A phenylalanine on one helix of the target, an ABM domain-containing protein from Alphaproteobacteria, lies among small glycine and alanine residues, and the starting nanobody meets it with a leucine and two methionines. All structures and effects on binding described here are computed, and none has been tested by experiment.

Target sequence: MARVQSIARFKIHPGKTEEFKRLSANCMALAKANDTGTIRYDIFMNDDETEALVYEEFESSEAALIHFGNMGENAAAIFNIVDMEGETWGEPTGEHRKSLEEHGVKGLKPFMRFSE

Starting nanobody: QVQLVESGGGLAKPGGSLRLSCVATGTNSVILGMGWYRQAPGKDRELVAEINIGGRINYADSVKGRFTISRDDAKNAVYLQMSDLKSEDTAVYYCNILEMDGSDGRMKMALYWGQGTRVTVSS

Predicted structure:
Amino acid sequence: MARVQSIARFKIHPGKTEEFKRLSANCMALAKANDTGTIRYDIFMNDDETEALVYEEFESSEAALIHFGNMGENAAAIFNIVDMEGETWGEPTGEHRKSLEEHGVKGLKPFMRFSE
Amino acid sequence: QVQLVESGGGLAKPGGSLRLSCVATGTNSVILGMGWYRQAPGKDRELVAEINIGGRINYADSVKGRFTISRDDAKNAVYLQMSDLKSEDTAVYYCNILEMDGSDGRMKMALYWGQGTRVTVSS
Repeated sequence: MARVQSIARFKIHPGKTEEFKRLSANCMALAKANDTGTIRYDIFMNDDETEALVYEEFESSEAALIHFGNMGENAAAIFNIVDMEGETWGEPTGEHRKSLEEHGVKGLKPFMRFSE
Repeated sequence: QVQLVESGGGLAKPGGSLRLSCVATGTNSVILGMGWYRQAPGKDRELVAEINIGGRINYADSVKGRFTISRDDAKNAVYLQMSDLKSEDTAVYYCNILEMDGSDGRMKMALYWGQGTRVTVSS
């Protein structure tokens, strides 16, 4: 499997936590209804709810792009109310890999895995 | 820089047809979705139709069976075929795209809008 994993760390802009939660719930609902090939999509928050971490794992780059498209404008709106850092690793392919490379996103390839 | 150019708006009679076109230029990365929204005077902007990278299409209930969205990936274009037009379809129509944008050295998703094209349906 050409799995792809990513992490996004968000610092939520002051006063935007409830909006972030609403948009995230919309994204989660859209992903649950429409995704194919999403292995994991988990959202974590710190205690004072000023930061979030999103972990994503996909069976393939195609699954990742479908997931991103399904979230639509809700995901775009989240990026307007956060500062974000992120990483993507695994075996990205096609247009996904090309976009990551063209934007200078450093890749980490698989070395060892506990599970297949 | 991303620019969206809409065309095809104008005046139509009830029962008539129009075809809207939107071409995106200056894109840097993957287009995750494309869509059409409209805004009538005094109303909020509302979804008309959208198509995502996976081929999923969504229409507003008010236009189902009358409007058809399609895309041409080679041209980065999205189209809206509007048929059986009604006076309540009168609005400014905006196209948009959702792109994976990494222009600041971070990967994120950004929504870009066109300037709009006016559609007027009146007898």

Residues are numbered sequentially along each chain, not by an antibody scheme, and every change is in the binder. At the start, CDR1 lies against target L65 and F68, CDR2 against target G69 and N70, and CDR3 reaches from target G72 and F79 to H103.

R56->T/L98->V is computed to be unfavorable relative to the starting design. In CDR2, T56 keeps the arginine's contact with target N34 and hydrogen bond to N70, while V98 in CDR3 still meets target G72. Nearby, binder V30 loses target L65 and binder M100 loses F68, so the shorter side chains may disturb hydrophobic packing indirectly.

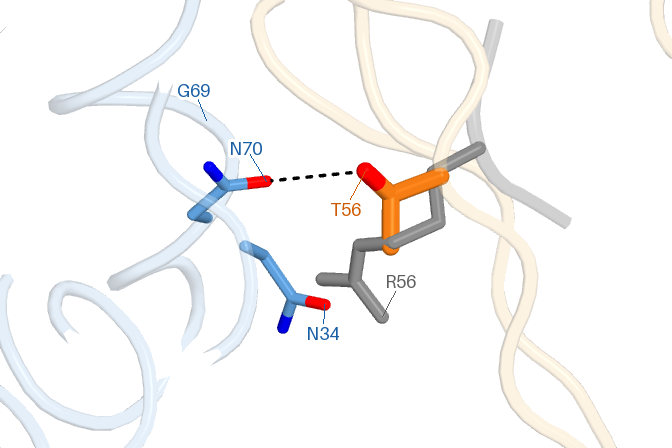
R56->T beside target N34, G69 and N70, with the old side chain in gray, the new one in orange and target residues in blue. Each close-up shows one of several predicted models, with close polar atoms joined by dashes; the text goes by what most predictions agree on, which may be fewer bonds.

The CDR3 pair G102->Q/M109->F is computed to be strongly unfavorable. Q102 gains contact with target S99 and H103, and F109 adds target A76 to the methionine's partners F68, A75 and F79, but binder S29 loses its hydrogen bond to S99. Lost glycine flexibility or a rigid ring replacing methionine could outweigh the added contact.

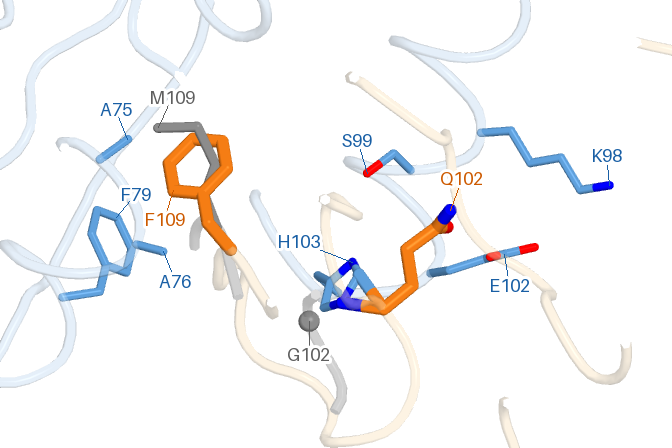
M109->F and G102->Q with target A75, A76, F79, S99 and H103.

V30->I/G33->N, in CDR1, is computed to be favorable and becomes the running best. The larger I30 retains target L65 and E95 and also reaches S99. Where glycine had no steady partner, N33 rests on target G69 and hydrogen-bonds to its backbone, although binder N52 loses contact there. Either change, or both, may supply the gain.

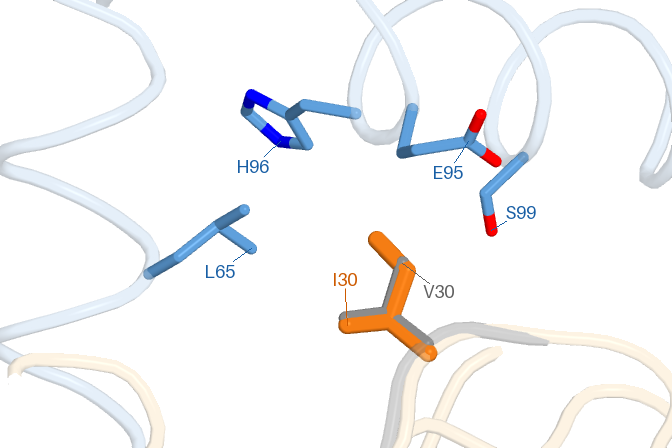
V30->I with target L65, E95, H96 and S99.

For I30->Q/M109->Y, the computed effect is strongly unfavorable. The complex cannot be modeled reliably, so the new contacts are unknown. Both changes put polar groups near hydrophobic surface, I30 having covered target L65 and M109 target F68 and F79, which may explain the result.

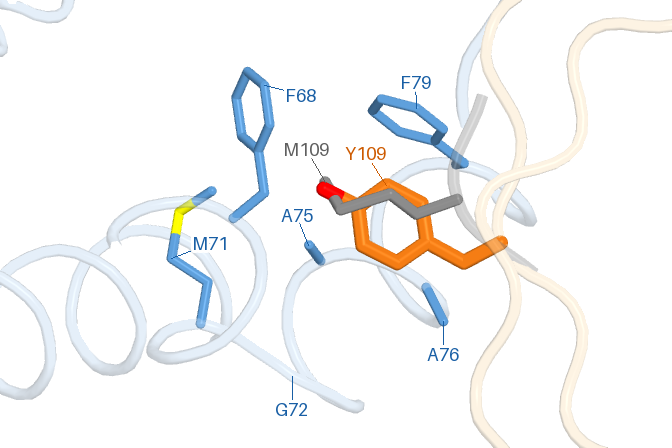
M109->Y with target F68, G72, A75, A76 and F79.

N28->E/A110->P is also computed to be unfavorable. N28 in CDR1 only grazes target E102 and H103, A110 in CDR3 only grazes target A76, and neither replacement finds a steady partner. Binder S29 loses its bond to target S99 and binder K108 leaves target F79, suggesting that the loops shift.

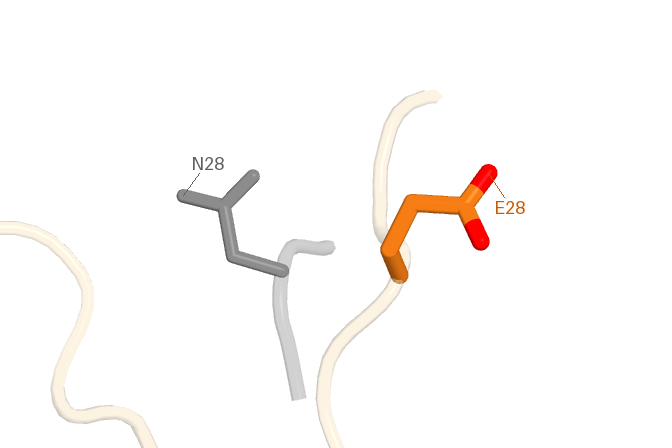
N28->E, with no target residue near enough to be drawn.

The single CDR2 change N52->Y is computed to be favorable and is carried forward. The asparagine's hydrogen bond to target N70 gives way to tyrosine packing against G69 and N70, and binder M107 gains target F68. Glycine leaves a helix surface open, and a broad ring probably covers it better than a short amide.

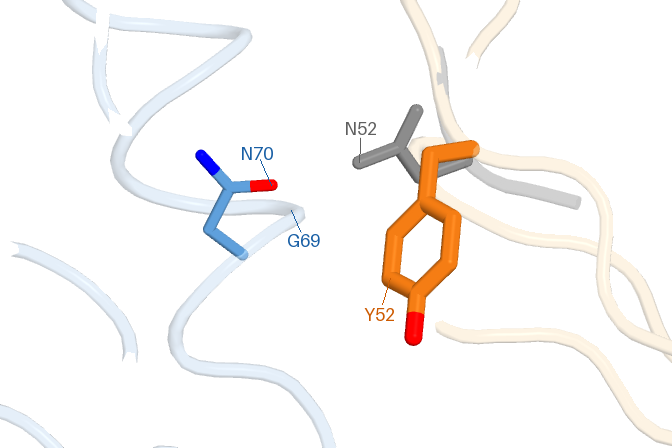
N52->Y with target G69 and N70.

D101->G/S103->R is computed to be neutral and is not kept. Binder position 101 remains at the fringe of target H103, and R103 touches that histidine less than the serine did. The indifference to a sizable shift in charge suggests that these CDR3 side chains are mostly exposed to solvent.

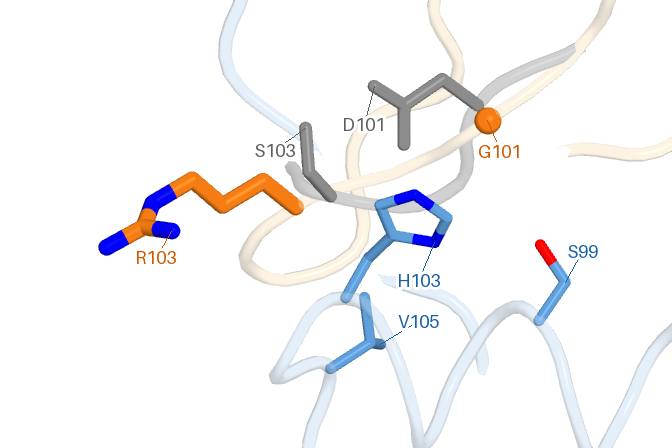
D101->G and S103->R with target S99, H103 and V105.

With Y52->D, the computed outcome is strongly unfavorable. The ring's packing on target G69 and N70 is replaced by only glancing contact with I66 and N70. The short aspartate leaves the helix uncovered and probably pays to bring its charge close without a compensating partner.

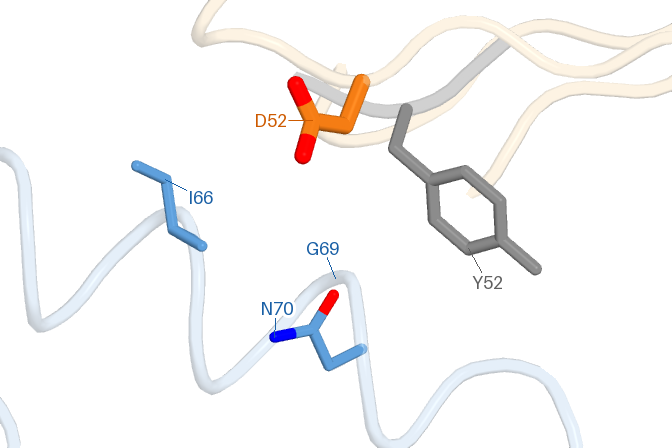
Y52->D with target I66, G69 and N70.

L111->M makes no appreciable computed difference, and leucine stays. Both side chains lie against target E73 at this CDR3 position, consistent with an edge contact that either nonpolar residue can make.

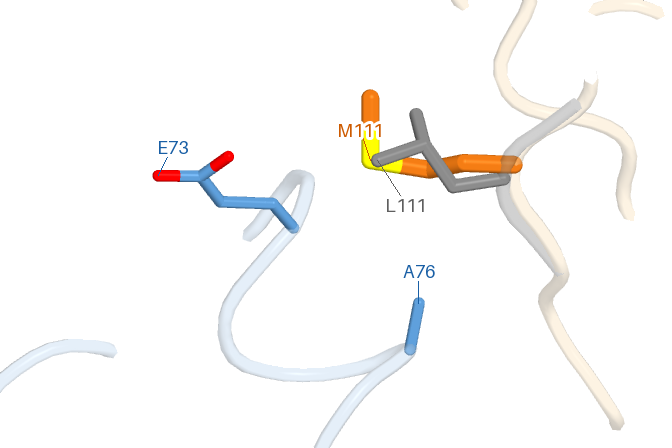
L111->M with target E73 and A76.

L32->Q is computed to be strongly unfavorable. In CDR1 the leucine sits against target L65, F68 and G69, whereas the glutamine variant yields no dependable binding geometry. The two are similar in size, so the likely cost is placing a polar amide on a hydrophobic patch.

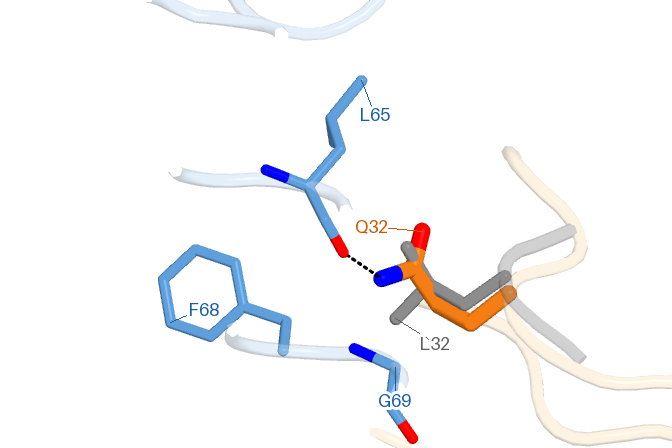
L32->Q with target L65, F68 and G69.

The computed effect of Y52->I/D104->N is neutral, leaving the running best unchanged. I52 keeps target G69 but gives up N70. In CDR3, D104 only brushes the target strand, whereas N104 lies against target E85 and hydrogen-bonds to the backbone of M84 and G86. Isoleucine may be an adequate cover for the glycine, or a loss there may be offset at the strand.

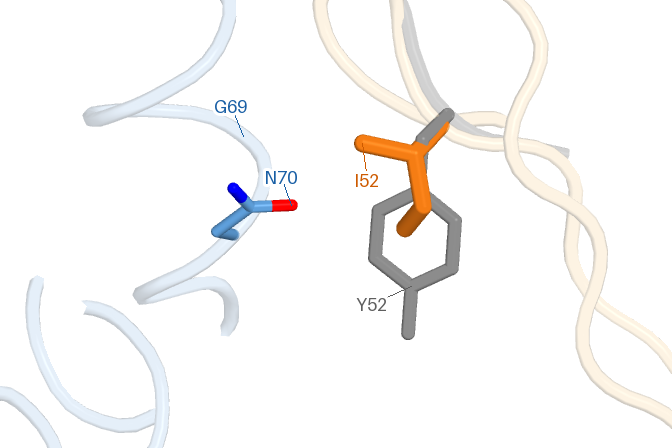
Y52->I with target G69 and N70.

L32->M is computed to be unfavorable. Methionine preserves contact with target L65 and F68 but not G69, and binder M109 loses target A75. Taken with the glutamine result, this suggests that the position needs leucine's branched shape as well as its hydrophobicity.

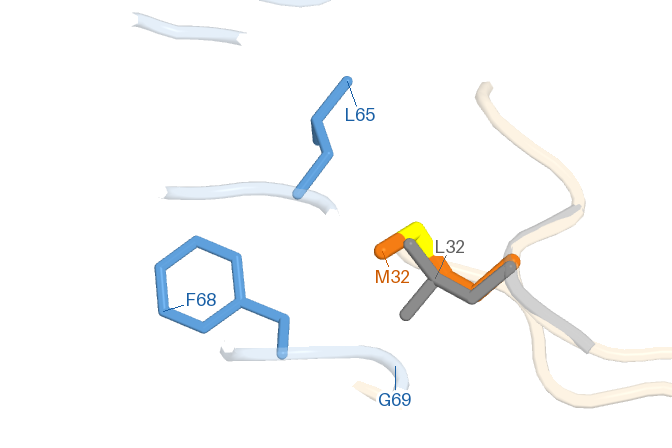
L32->M with target L65, F68 and G69.

D101->E is computed to be favorable and joins the running best. The aspartate only skims target H103, and the glutamate has no steady partner, so direct contact does not explain the gain. However, the backbones of binder N28 and G105 now hydrogen-bond to target H103, and binder M107 trades target F68 for that histidine. The longer side chain may let CDR3 settle differently.

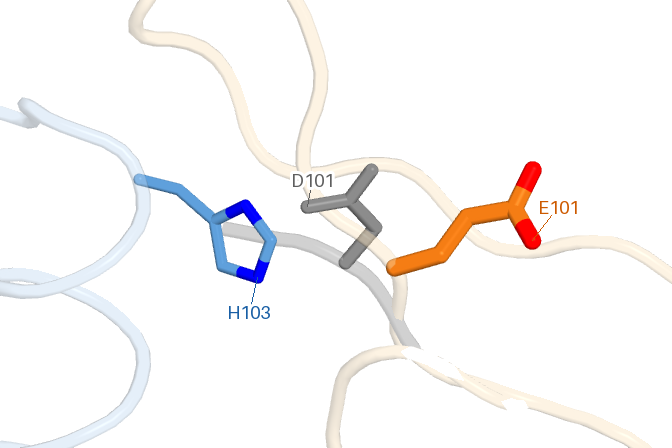
D101->E with target H103.

G102->S/K108->R, both in CDR3, is computed to be unfavorable. S102 makes firmer contact with target H103 than glycine did, and R108 rests on target F79 as lysine did. The bonds from binder N28 and G105 to H103 disappear, possibly because the loop needs glycine's backbone freedom.

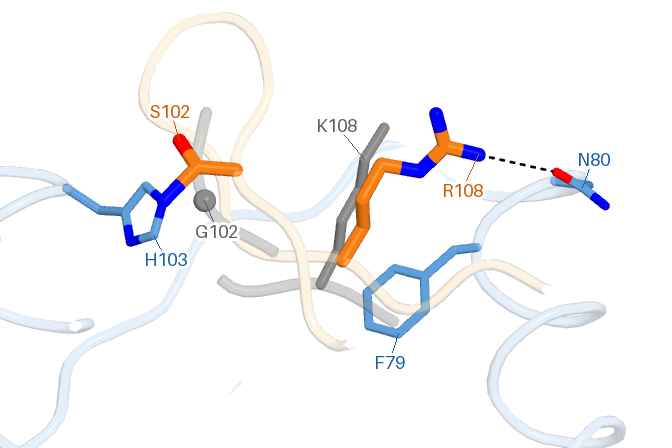
K108->R and G102->S with target F79, N80 and H103.

R56->K/K108->R is computed to be neutral and is not adopted. K56 hydrogen-bonds to target N34 and N70, and R108 adds a bond to target N80 while staying on F79. Both positions appear to accept either long basic residue, which points to G102->S as the likelier liability in the preceding variant.

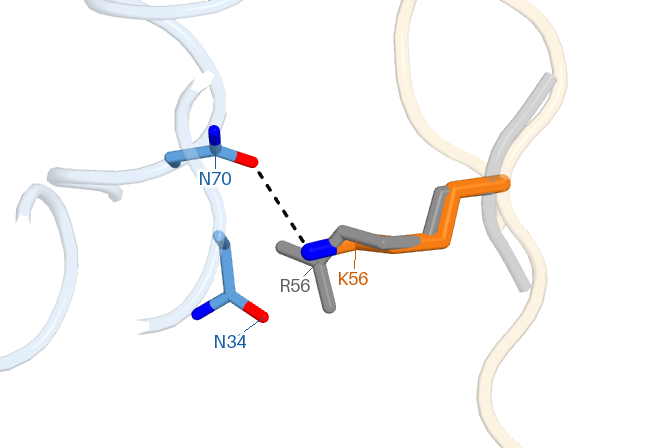
R56->K with target N34 and N70.

R106->I is likewise computed to have little effect, so arginine remains in CDR3. Isoleucine keeps the packing on target M84 but cannot form the arginine's hydrogen bond to its backbone. That bond seems dispensable, perhaps because water competes for it.

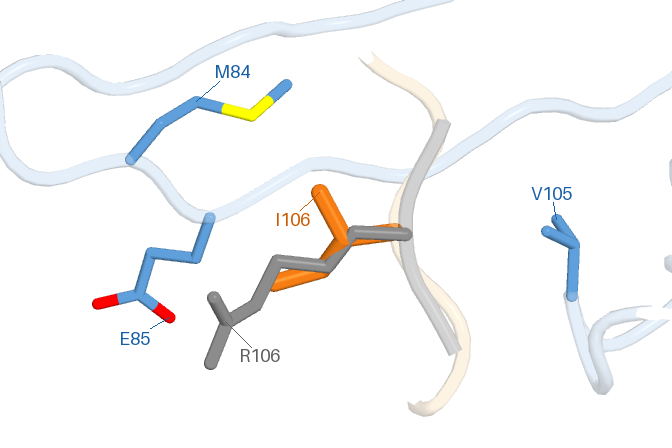
R106->I with target M84, E85 and V105.

The combination L98->N/M107->A is computed to be strongly unfavorable. N98 exchanges leucine's packing on target G72 for a bond to its backbone. A107 abandons the methionine's partners, target H103 and V105, and binder G105 moves its backbone bonding from H103 to target E87 and T88. The new polar contacts apparently cannot replace the lost nonpolar bulk, though the cost cannot be divided between the changes.

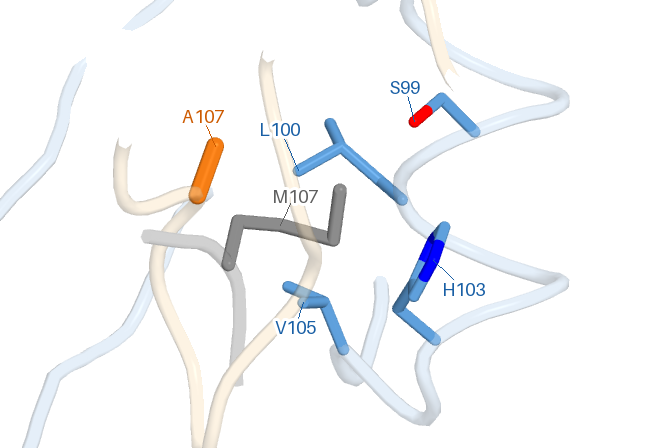
M107->A with target S99, L100, H103 and V105.

S29->M/L98->I is computed to be unfavorable. M29 reaches target H103 but forfeits the serine's hydrogen bond to S99, and binder M107 loses H103, perhaps through competition. I98 touches target E73 as well as G72, yet the wider contact does not rescue the pair.

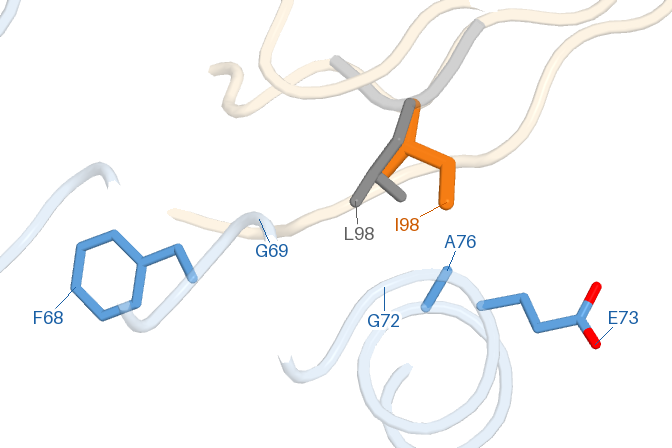
L98->I with target F68, G69, G72, E73 and A76.

The best design overall carries V30->I/G33->N/N52->Y/D101->E. It is computed to be much more favorable than the start, and its interface is predicted with confidence.

Final nanobody: QVQLVESGGGLAKPGGSLRLSCVATGTNSIILNMGWYRQAPGKDRELVAEIYIGGRINYADSVKGRFTISRDDAKNAVYLQMSDLKSEDTAVYYCNILEMEGSDGRMKMALYWGQGTRVTVSS

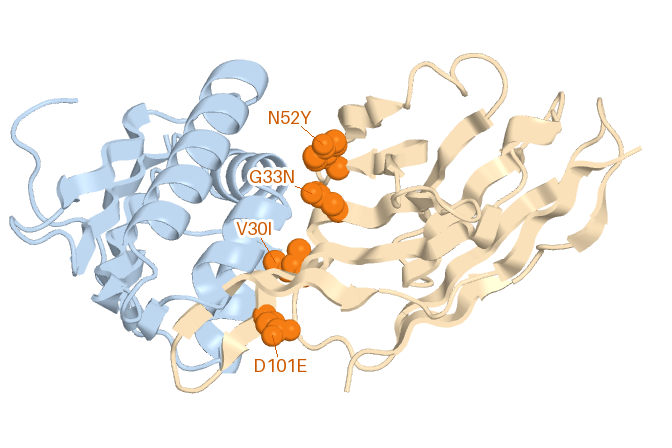
The final complex, with the target in pale blue, the binder in pale orange and side chains that differ from the start as orange spheres.

The predictions favor a binder that covers the target surface formed by L65, F68, G69, G72 and F79 with well-fitted, largely nonpolar side chains. The clearest preferences are leucine at binder position 32 and an uncharged, bulky residue such as tyrosine at 52. I30 and N33 are favored as a pair, and E101 appears to help indirectly, through backbone bonds to target H103. Binder S29, L98, G102, M107 and M109 are best retained, although the evidence for each comes only from paired changes. Binder positions 106 and 111 tolerate the nonpolar replacements tried, and 56 and 108 tolerate a joint exchange of basic residues. The predictions argue against a polar group at 32, aspartate at 52, aromatic rings at 109 in the combinations tried, and trading hydrophobic packing for extra hydrogen bonds.